The target is a secreted protein, or possibly one domain of it.

Target sequence: MTSAAERPLLFLDVDGPLIPFGTSPDHPQAAATGAPTPADQGNPLLERLDPGIGPRLLALGCDLVWATTWMEKANEVVAPRIGLPNLPVADWPDTAADAGPDPRGLHWKTRRLVEWAAGRPFIWVDDEISSMDRLWVAAQHPGPSLLHRVEPARGLTDADLSAITDWLDLVTPR

Starting binder sequence: MEKLLKKWELLIEGLDTIAEVYEDDEKYIINLTYSKDSFIEKIKFEFKKDERVTPFLAFILALKYADYLGTEIGEKLRNQ

Co-folded model of the target and the binder:
Amino acid sequence: MTSAAERPLLFLDVDGPLIPFGTSPDHPQAAATGAPTPADQGNPLLERLDPGIGPRLLALGCDLVWATTWMEKANEVVAPRIGLPNLPVADWPDTAADAGPDPRGLHWKTRRLVEWAAGRPFIWVDDEISSMDRLWVAAQHPGPSLLHRVEPARGLTDADLSAITDWLDLVTPR
Amino acid sequence: MEKLLKKWELLIEGLDTIAEVYEDDEKYIINLTYSKDSFIEKIKFEFKKDERVTPFLAFILALKYADYLGTEIGEKLRNQ
């Protein structure tokens, strides 16, 4: 009997994809540029979050994983604001920072995400993905992968979600 | 009692930019200061520590925020 295939992983960044950094009419201007905020908010960028994006991410049918500098704070403060449950959190060993710059310009997350995926199909959603990352992952990861760059000024859009869905339809045939 | 961990002096979109990361027993603190001529803007973020958040991650976050917010501020100033 064939076992059920594992669902693809989706490694999700926060800053860029979920918290956009731009002056687009679709996103309010950053409160951090001088707008009054309640003293107990702590981080004015959290107001940029789209509260409806979480259910749309869940509907993709992937195993979602935080791949962010926020670490467990993504579960504490981001997930509840966008309608996500607690997710697993990719960890970053301190020694990655001490290794110095990658001579090929590889993103500091890239090697760890391939290790975390452990051969599973995966999607990586981030605003800081380069062609070098795509080439390296293609060489090192034995399964399918989609390194999906999001424009940080807009964050995740309907077009991004459609592209991810189209890829998922290709790699998970009936 | 806050301890300075790292400071950068940058130029972002024509803005003189100081990015600083401090820590105390419970949190990392990111201070960003942008200035040009008589303009000045200061932005502060606080991030509670947990056992997996390291100074490296705080530094990456500080530099990313410095760049992206500085770009927003520069665009707003040019459009005035």

Every structure and binding outcome described here is computed rather than measured.

## Round 1: Glu46Ile/Leu61Met

Engineered into the starting design, Glu46Ile/Leu61Met tightens predicted binding. On the binder's strand, Glu46 only grazes the target's Gly42, whereas Ile46 packs against it and forms a backbone-to-backbone hydrogen bond, perhaps because isoleucine favors an extended conformation. On the binder's helix, Leu61 skims the target's Asp15 and Thr69, while Met61 settles against its Thr69 and Trp70. Either edit could account for the gain, and both enter the working design.

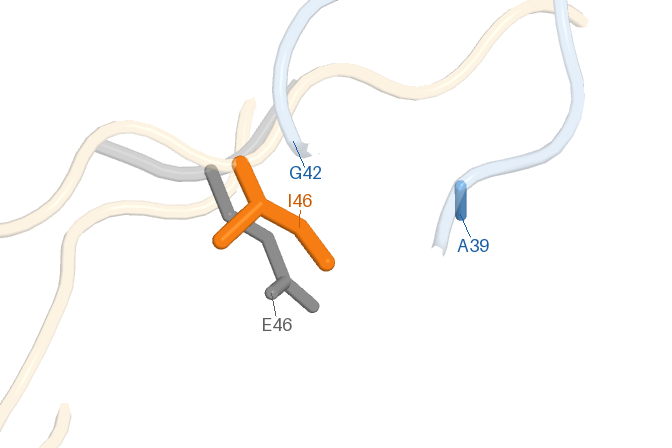
Glu46Ile near the target's Ala39 and Gly42, with the old side chain gray, the new one orange and target residues blue. Dashes in these pictures mark polar contacts in a single prediction; the text goes by what most predictions agree on, which may be fewer bonds.

## Round 2: Val53Thr/Lys76Pro

The Val53Thr/Lys76Pro variant is predicted to bind far worse, and no reliable complex emerges. The binder's loop residue Val53 rests on the target's Met71, a greasy contact less suited to threonine. Lys76 has no consistent partner in the working design, but proline could disrupt its helix. The effects cannot be separated, and neither edit is kept.

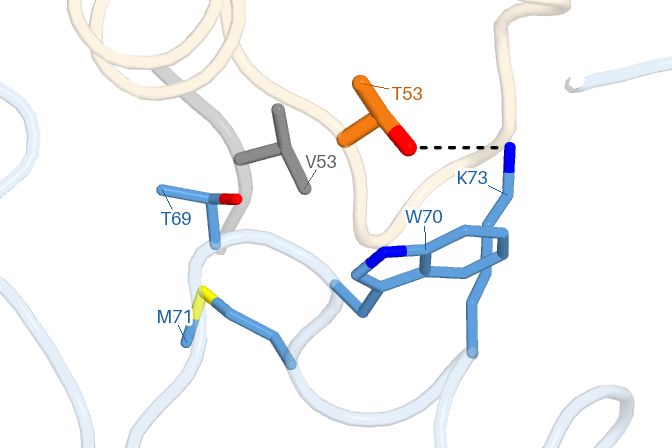
Val53Thr with the target's Thr69, Trp70, Met71 and Lys73.

## Round 3: Tyr68Leu

One would expect the Tyr68Leu variant to bind about as tightly as the working design. Leucine at this helical position gives up tyrosine's contact and hydrogen bond with the target's Asp127 but still packs against its Phe21 and Pro152. The nonpolar contact therefore seems to matter more than the hydroxyl. The working design retains Tyr68.

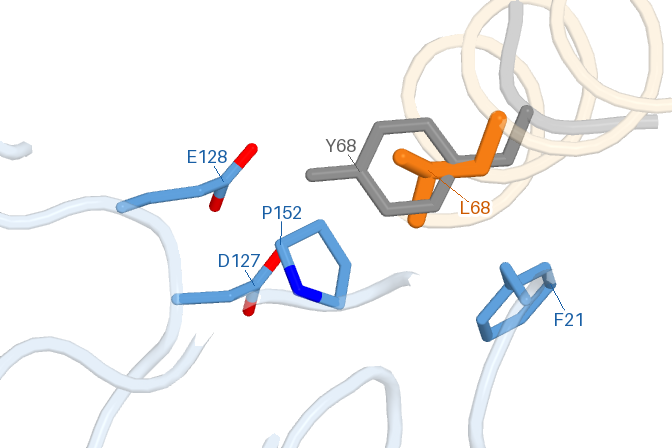
Tyr68Leu with the target's Phe21, Asp127, Glu128 and Pro152.

## Round 4: Leu57Met

With Leu57Met, predicted binding gets much worse. Leu57, on the binder's helix, nestles among the target's Thr69, Met71, Trp92 and Trp108. Methionine loses the contact with Met71 while keeping the others, suggesting that branched leucine fills this site better than a flexible, unbranched chain. Leu57 stays.

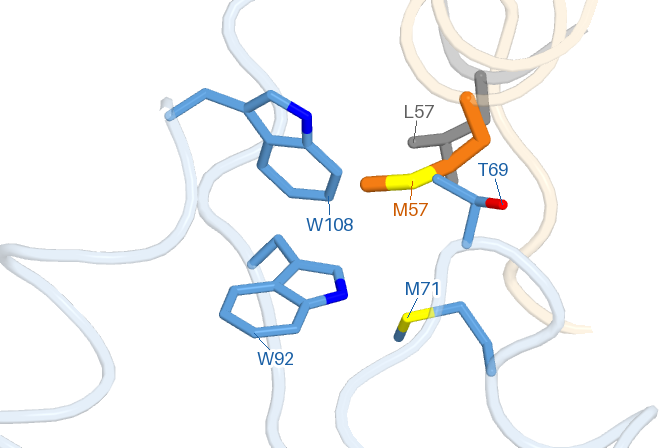
Leu57Met among the target's Thr69, Met71, Trp92 and Trp108.

## Round 5: Phe47His/Leu69Phe

Grafting Phe47His/Leu69Phe onto the working design greatly loosens its modelled grip, leaving no dependable placement on the target. The binder's strand residue Phe47 lies against the target's Trp70 and Lys73, and its helical Leu69 against the target's Phe21. Histidine may be too polar for the first site, or phenylalanine too bulky for the second. Both edits are discarded.

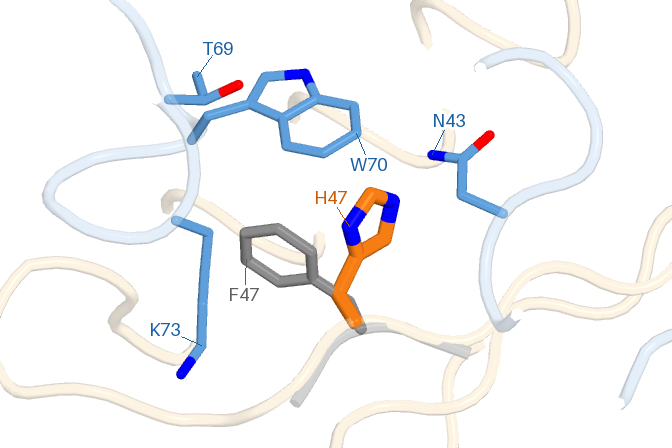
Phe47His, laid onto the earlier design's pose, with the target's Asn43, Thr69, Trp70 and Lys73.

## Round 6: Lys49Gly/Glu72Arg

Set against the working design, Lys49Gly/Glu72Arg proves far inferior in predicted binding, with no convincing bound arrangement. The binder's Lys49 only brushes the target's Lys73, although glycine could slacken its loop. The binder's helical Glu72 packs against the target's Phe21 and Gly22, hydrogen-bonds to the Gly22 backbone and forms a salt bridge with the target's Arg48. Charge reversal there is a plausible, though unisolated, cause. Neither edit is retained.

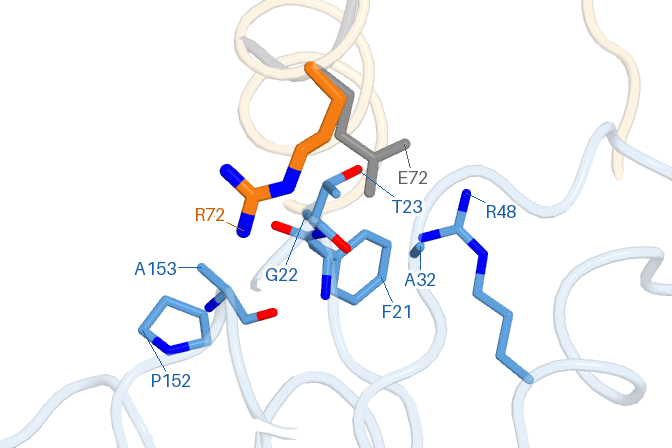
Glu72Arg, laid onto the earlier design's pose, with target residues including Phe21, Gly22 and Arg48.

## Round 7: Phe45Tyr/Leu57Phe

Introduced into the working design, Phe45Tyr/Leu57Phe sharply weakens predicted binding, and the complex cannot be modelled with confidence. The binder's strand residue Phe45 covers the target's Asn43, Pro44 and Leu45, where an added hydroxyl may be unwelcome. A rigid ring replacing the binder's Leu57 could crowd the site that already disfavors methionine. Both edits are set aside.

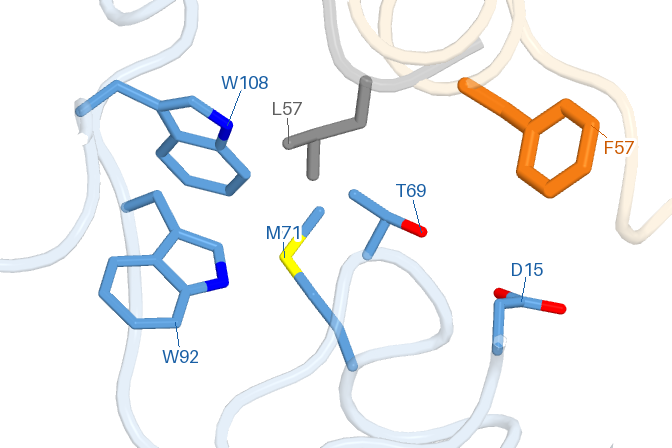
Leu57Phe with the target's Asp15, Thr69, Met71, Trp92 and Trp108.

## Round 8: Arg52Tyr/Lys64Arg

The Arg52Tyr/Lys64Arg variant is computed to bind far worse and finds no trustworthy position on the target. The binder's loop residue Arg52 packs on the target's Met71 and pairs with the target's Glu72, a salt bridge tyrosine cannot make. The binder's helical Lys64 forms salt bridges with the target's Asp13, Asp127 and Glu128 and hydrogen-bonds to its Asp15 backbone. Arginine preserves that charge but may fit less well. Neither edit is adopted.

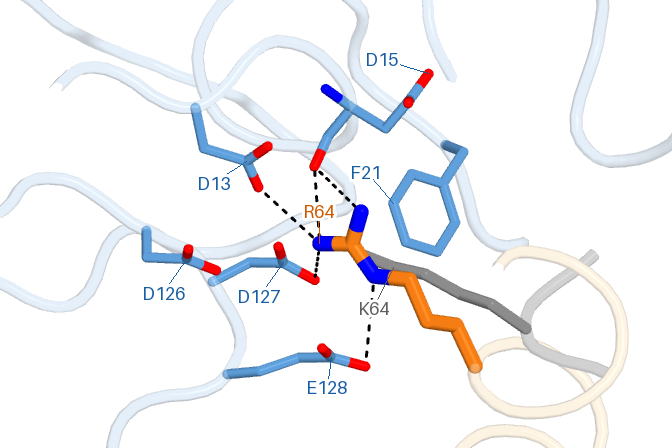
Lys64Arg with target residues including Asp13, Asp15, Asp127 and Glu128.

## Round 9: Ile43Tyr/Tyr68Leu

One would expect the Ile43Tyr/Tyr68Leu variant to bind more tightly than the working design. Leu68 again keeps the target's Phe21 and Pro152 and releases its Asp127. Since that edit alone is neutral, the gain points to the binder's Tyr43, on its own or in combination. Yet neither isoleucine nor tyrosine at this strand position steadily touches the target, so the contacts offer no explanation. Both edits are carried forward.

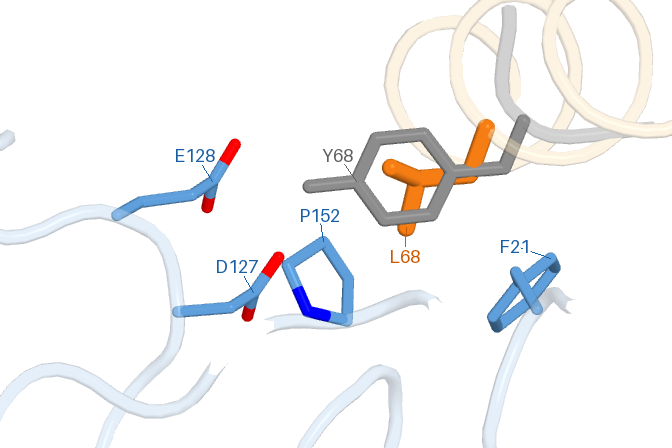
Tyr68Leu beside the target's Phe21, Asp127, Glu128 and Pro152.

## Round 10: Phe45Tyr/Leu68Arg

With Phe45Tyr/Leu68Arg, predicted binding gets worse. Tyr45 keeps phenylalanine's contacts with the target's Asn43, Pro44 and Leu45, and Arg68 keeps leucine's while adding a salt bridge to the target's Asp127. Nothing in these contacts explains the decline, although placing polar groups against nonpolar surfaces may cost more than the bridge repays. The working design is unchanged.

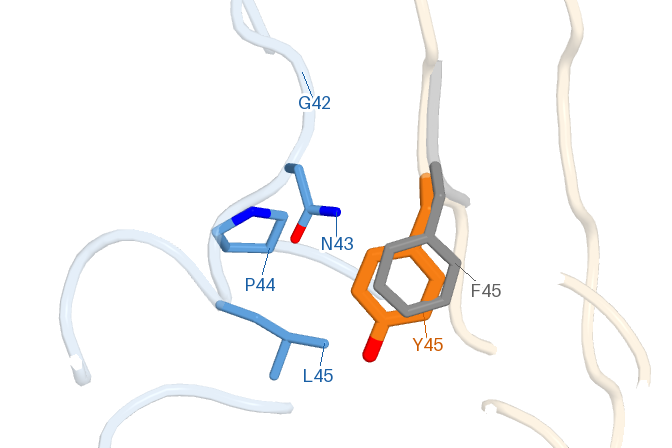
Phe45Tyr with the target's Gly42, Asn43, Pro44 and Leu45.

## Round 11: Lys64Arg/Leu68Tyr

Grafting Lys64Arg/Leu68Tyr onto the working design severely loosens its predicted grip. Arg64 retains lysine's salt bridges but stops packing on the target's Asp15 and approaches the like charge of the target's Lys109. Tyr68 regains the hydrogen bond to the target's Asp127 but misses its Pro152, and the binder's Ile46 loses its backbone hydrogen bond. Because tyrosine and leucine are comparable in round 3, arginine is the likelier cause. Neither edit is kept.

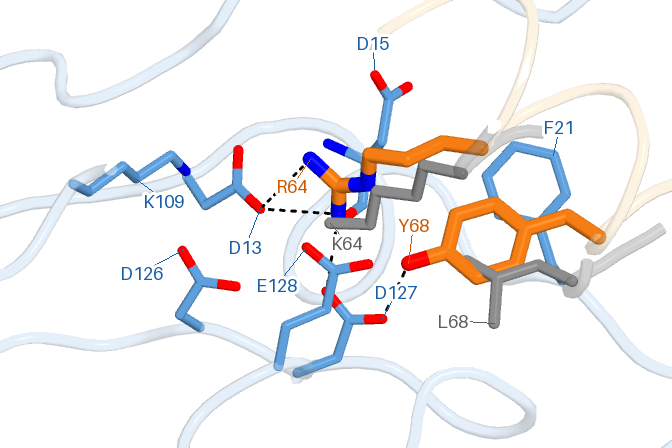
Lys64Arg/Leu68Tyr with target residues including Asp13, Phe21, Lys109, Asp127 and Glu128.

## Round 12: Phe56Lys

Set against the working design, the Phe56Lys variant is superior in predicted binding. This position on the binder's helix trades packing against the target's Trp108 for a salt bridge with its Asp98, and the binder's Phe47 recovers a contact with the target's Lys73 that lapses in round 9. The acidic loop apparently rewards a positive charge more than Trp108 rewards a ring. Lys56 joins the working design.

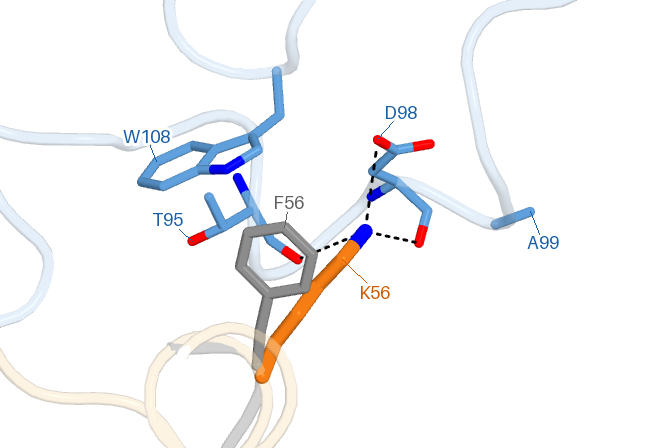
Phe56Lys with the target's Thr95, Asp98, Ala99 and Trp108.

## Round 13: Phe45Ala

Engineered into the working design, Phe45Ala greatly weakens predicted binding. Where phenylalanine packs against the target's Asn43, Pro44 and Leu45, alanine merely grazes its Gly42, Asn43 and Pro44. The binder's Leu57 also loses the target's Trp108, suggesting that the ring helps seat the wider interface. Phe45 remains.

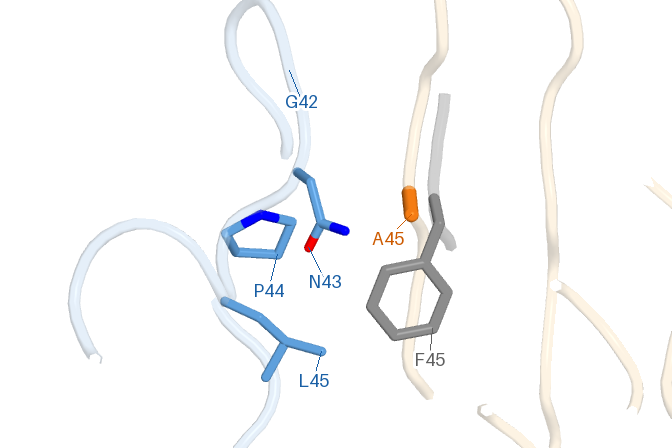
Phe45Ala with the target's Gly42, Asn43, Pro44 and Leu45.

## Round 14: Arg52Lys

The Arg52Lys variant is predicted to bind worse. Lysine still touches the target's Met71 but loses arginine's packing on the target's Val89 and its salt bridge with the target's Glu72. Positive charge alone seems insufficient without arginine's reach and broad tip. Arg52 is retained.

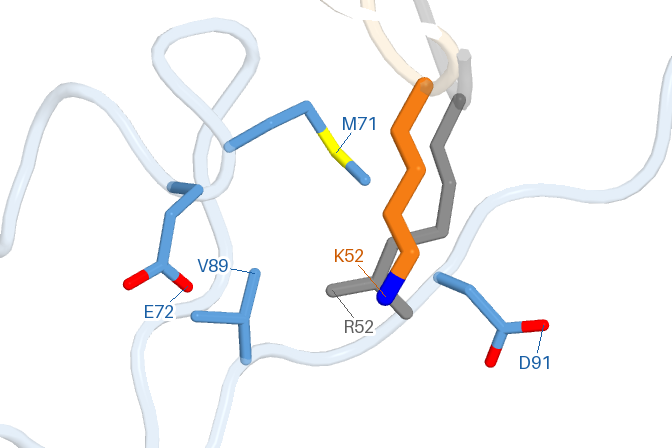
Arg52Lys with the target's Met71, Glu72, Val89 and Asp91.

## Round 15: Phe45Ala/Arg52Lys

One would expect the Phe45Ala/Arg52Lys variant to bind far more weakly than the working design. Ala45 packs only on the target's Asn43, Lys52 only on its Met71, and the binder's Lys48 comes near the target's similarly charged Lys73. Each edit is unfavorable alone, and neither rescues the other. Both are dropped.

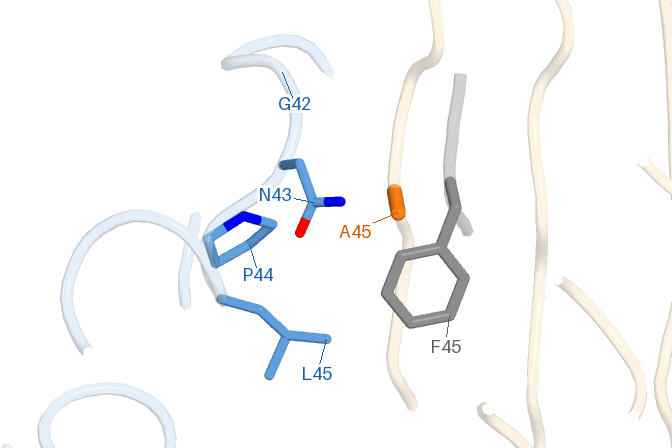
Phe45Ala beside the target's Gly42, Asn43, Pro44 and Leu45.

## What the predictions favor

The best design is that of round 12, carrying Ile43Tyr/Glu46Ile/Phe56Lys/Leu61Met/Tyr68Leu. It is predicted to bind far better than the starting design, through a confidently modelled interface.

Final binder sequence: MEKLLKKWELLIEGLDTIAEVYEDDEKYIINLTYSKDSFIEKYKFIFKKDERVTPKLAFIMALKYADLLGTEIGEKLRNQ

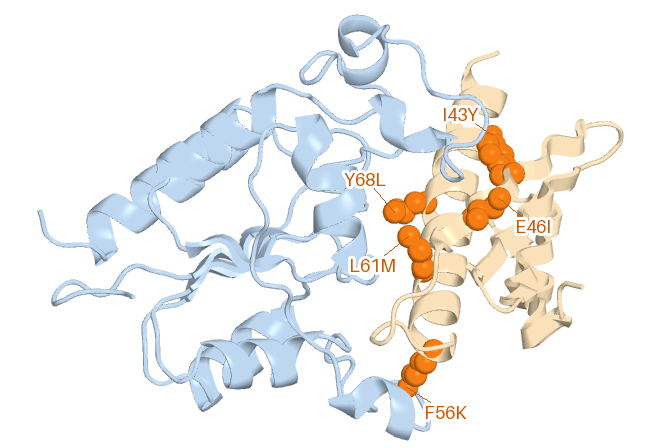
The whole final complex, with the target pale blue, the binder pale orange and side chains that differ from the start as orange spheres.

The predictions favor closely fitted nonpolar side chains, above all the binder's Phe45 over the target's Pro44 and Leu45, and its Leu57 among the target's Met71, Trp92 and Trp108. The binder's Phe47 and Met61 extend this packing to the target's Trp70, while its Ile46 meets the target's Gly42 backbone. Binder position 68 accepts leucine or tyrosine against the target's Phe21.

They also favor specific charges on the binder: Lys64 in the target's cluster of Asp13, Asp127 and Glu128, Lys56 beside the target's Asp98, Arg52 reaching the target's Glu72, and Glu72 facing the target's Arg48.

The clearest things to avoid in the binder are alanine at 45, methionine at 57 and lysine at 52. Arginine at 64 and charge reversal at 72 are also suspect, though tested only alongside other edits. Against this target, preserving charge or hydrophobicity appears insufficient unless the side chain's shape also fits.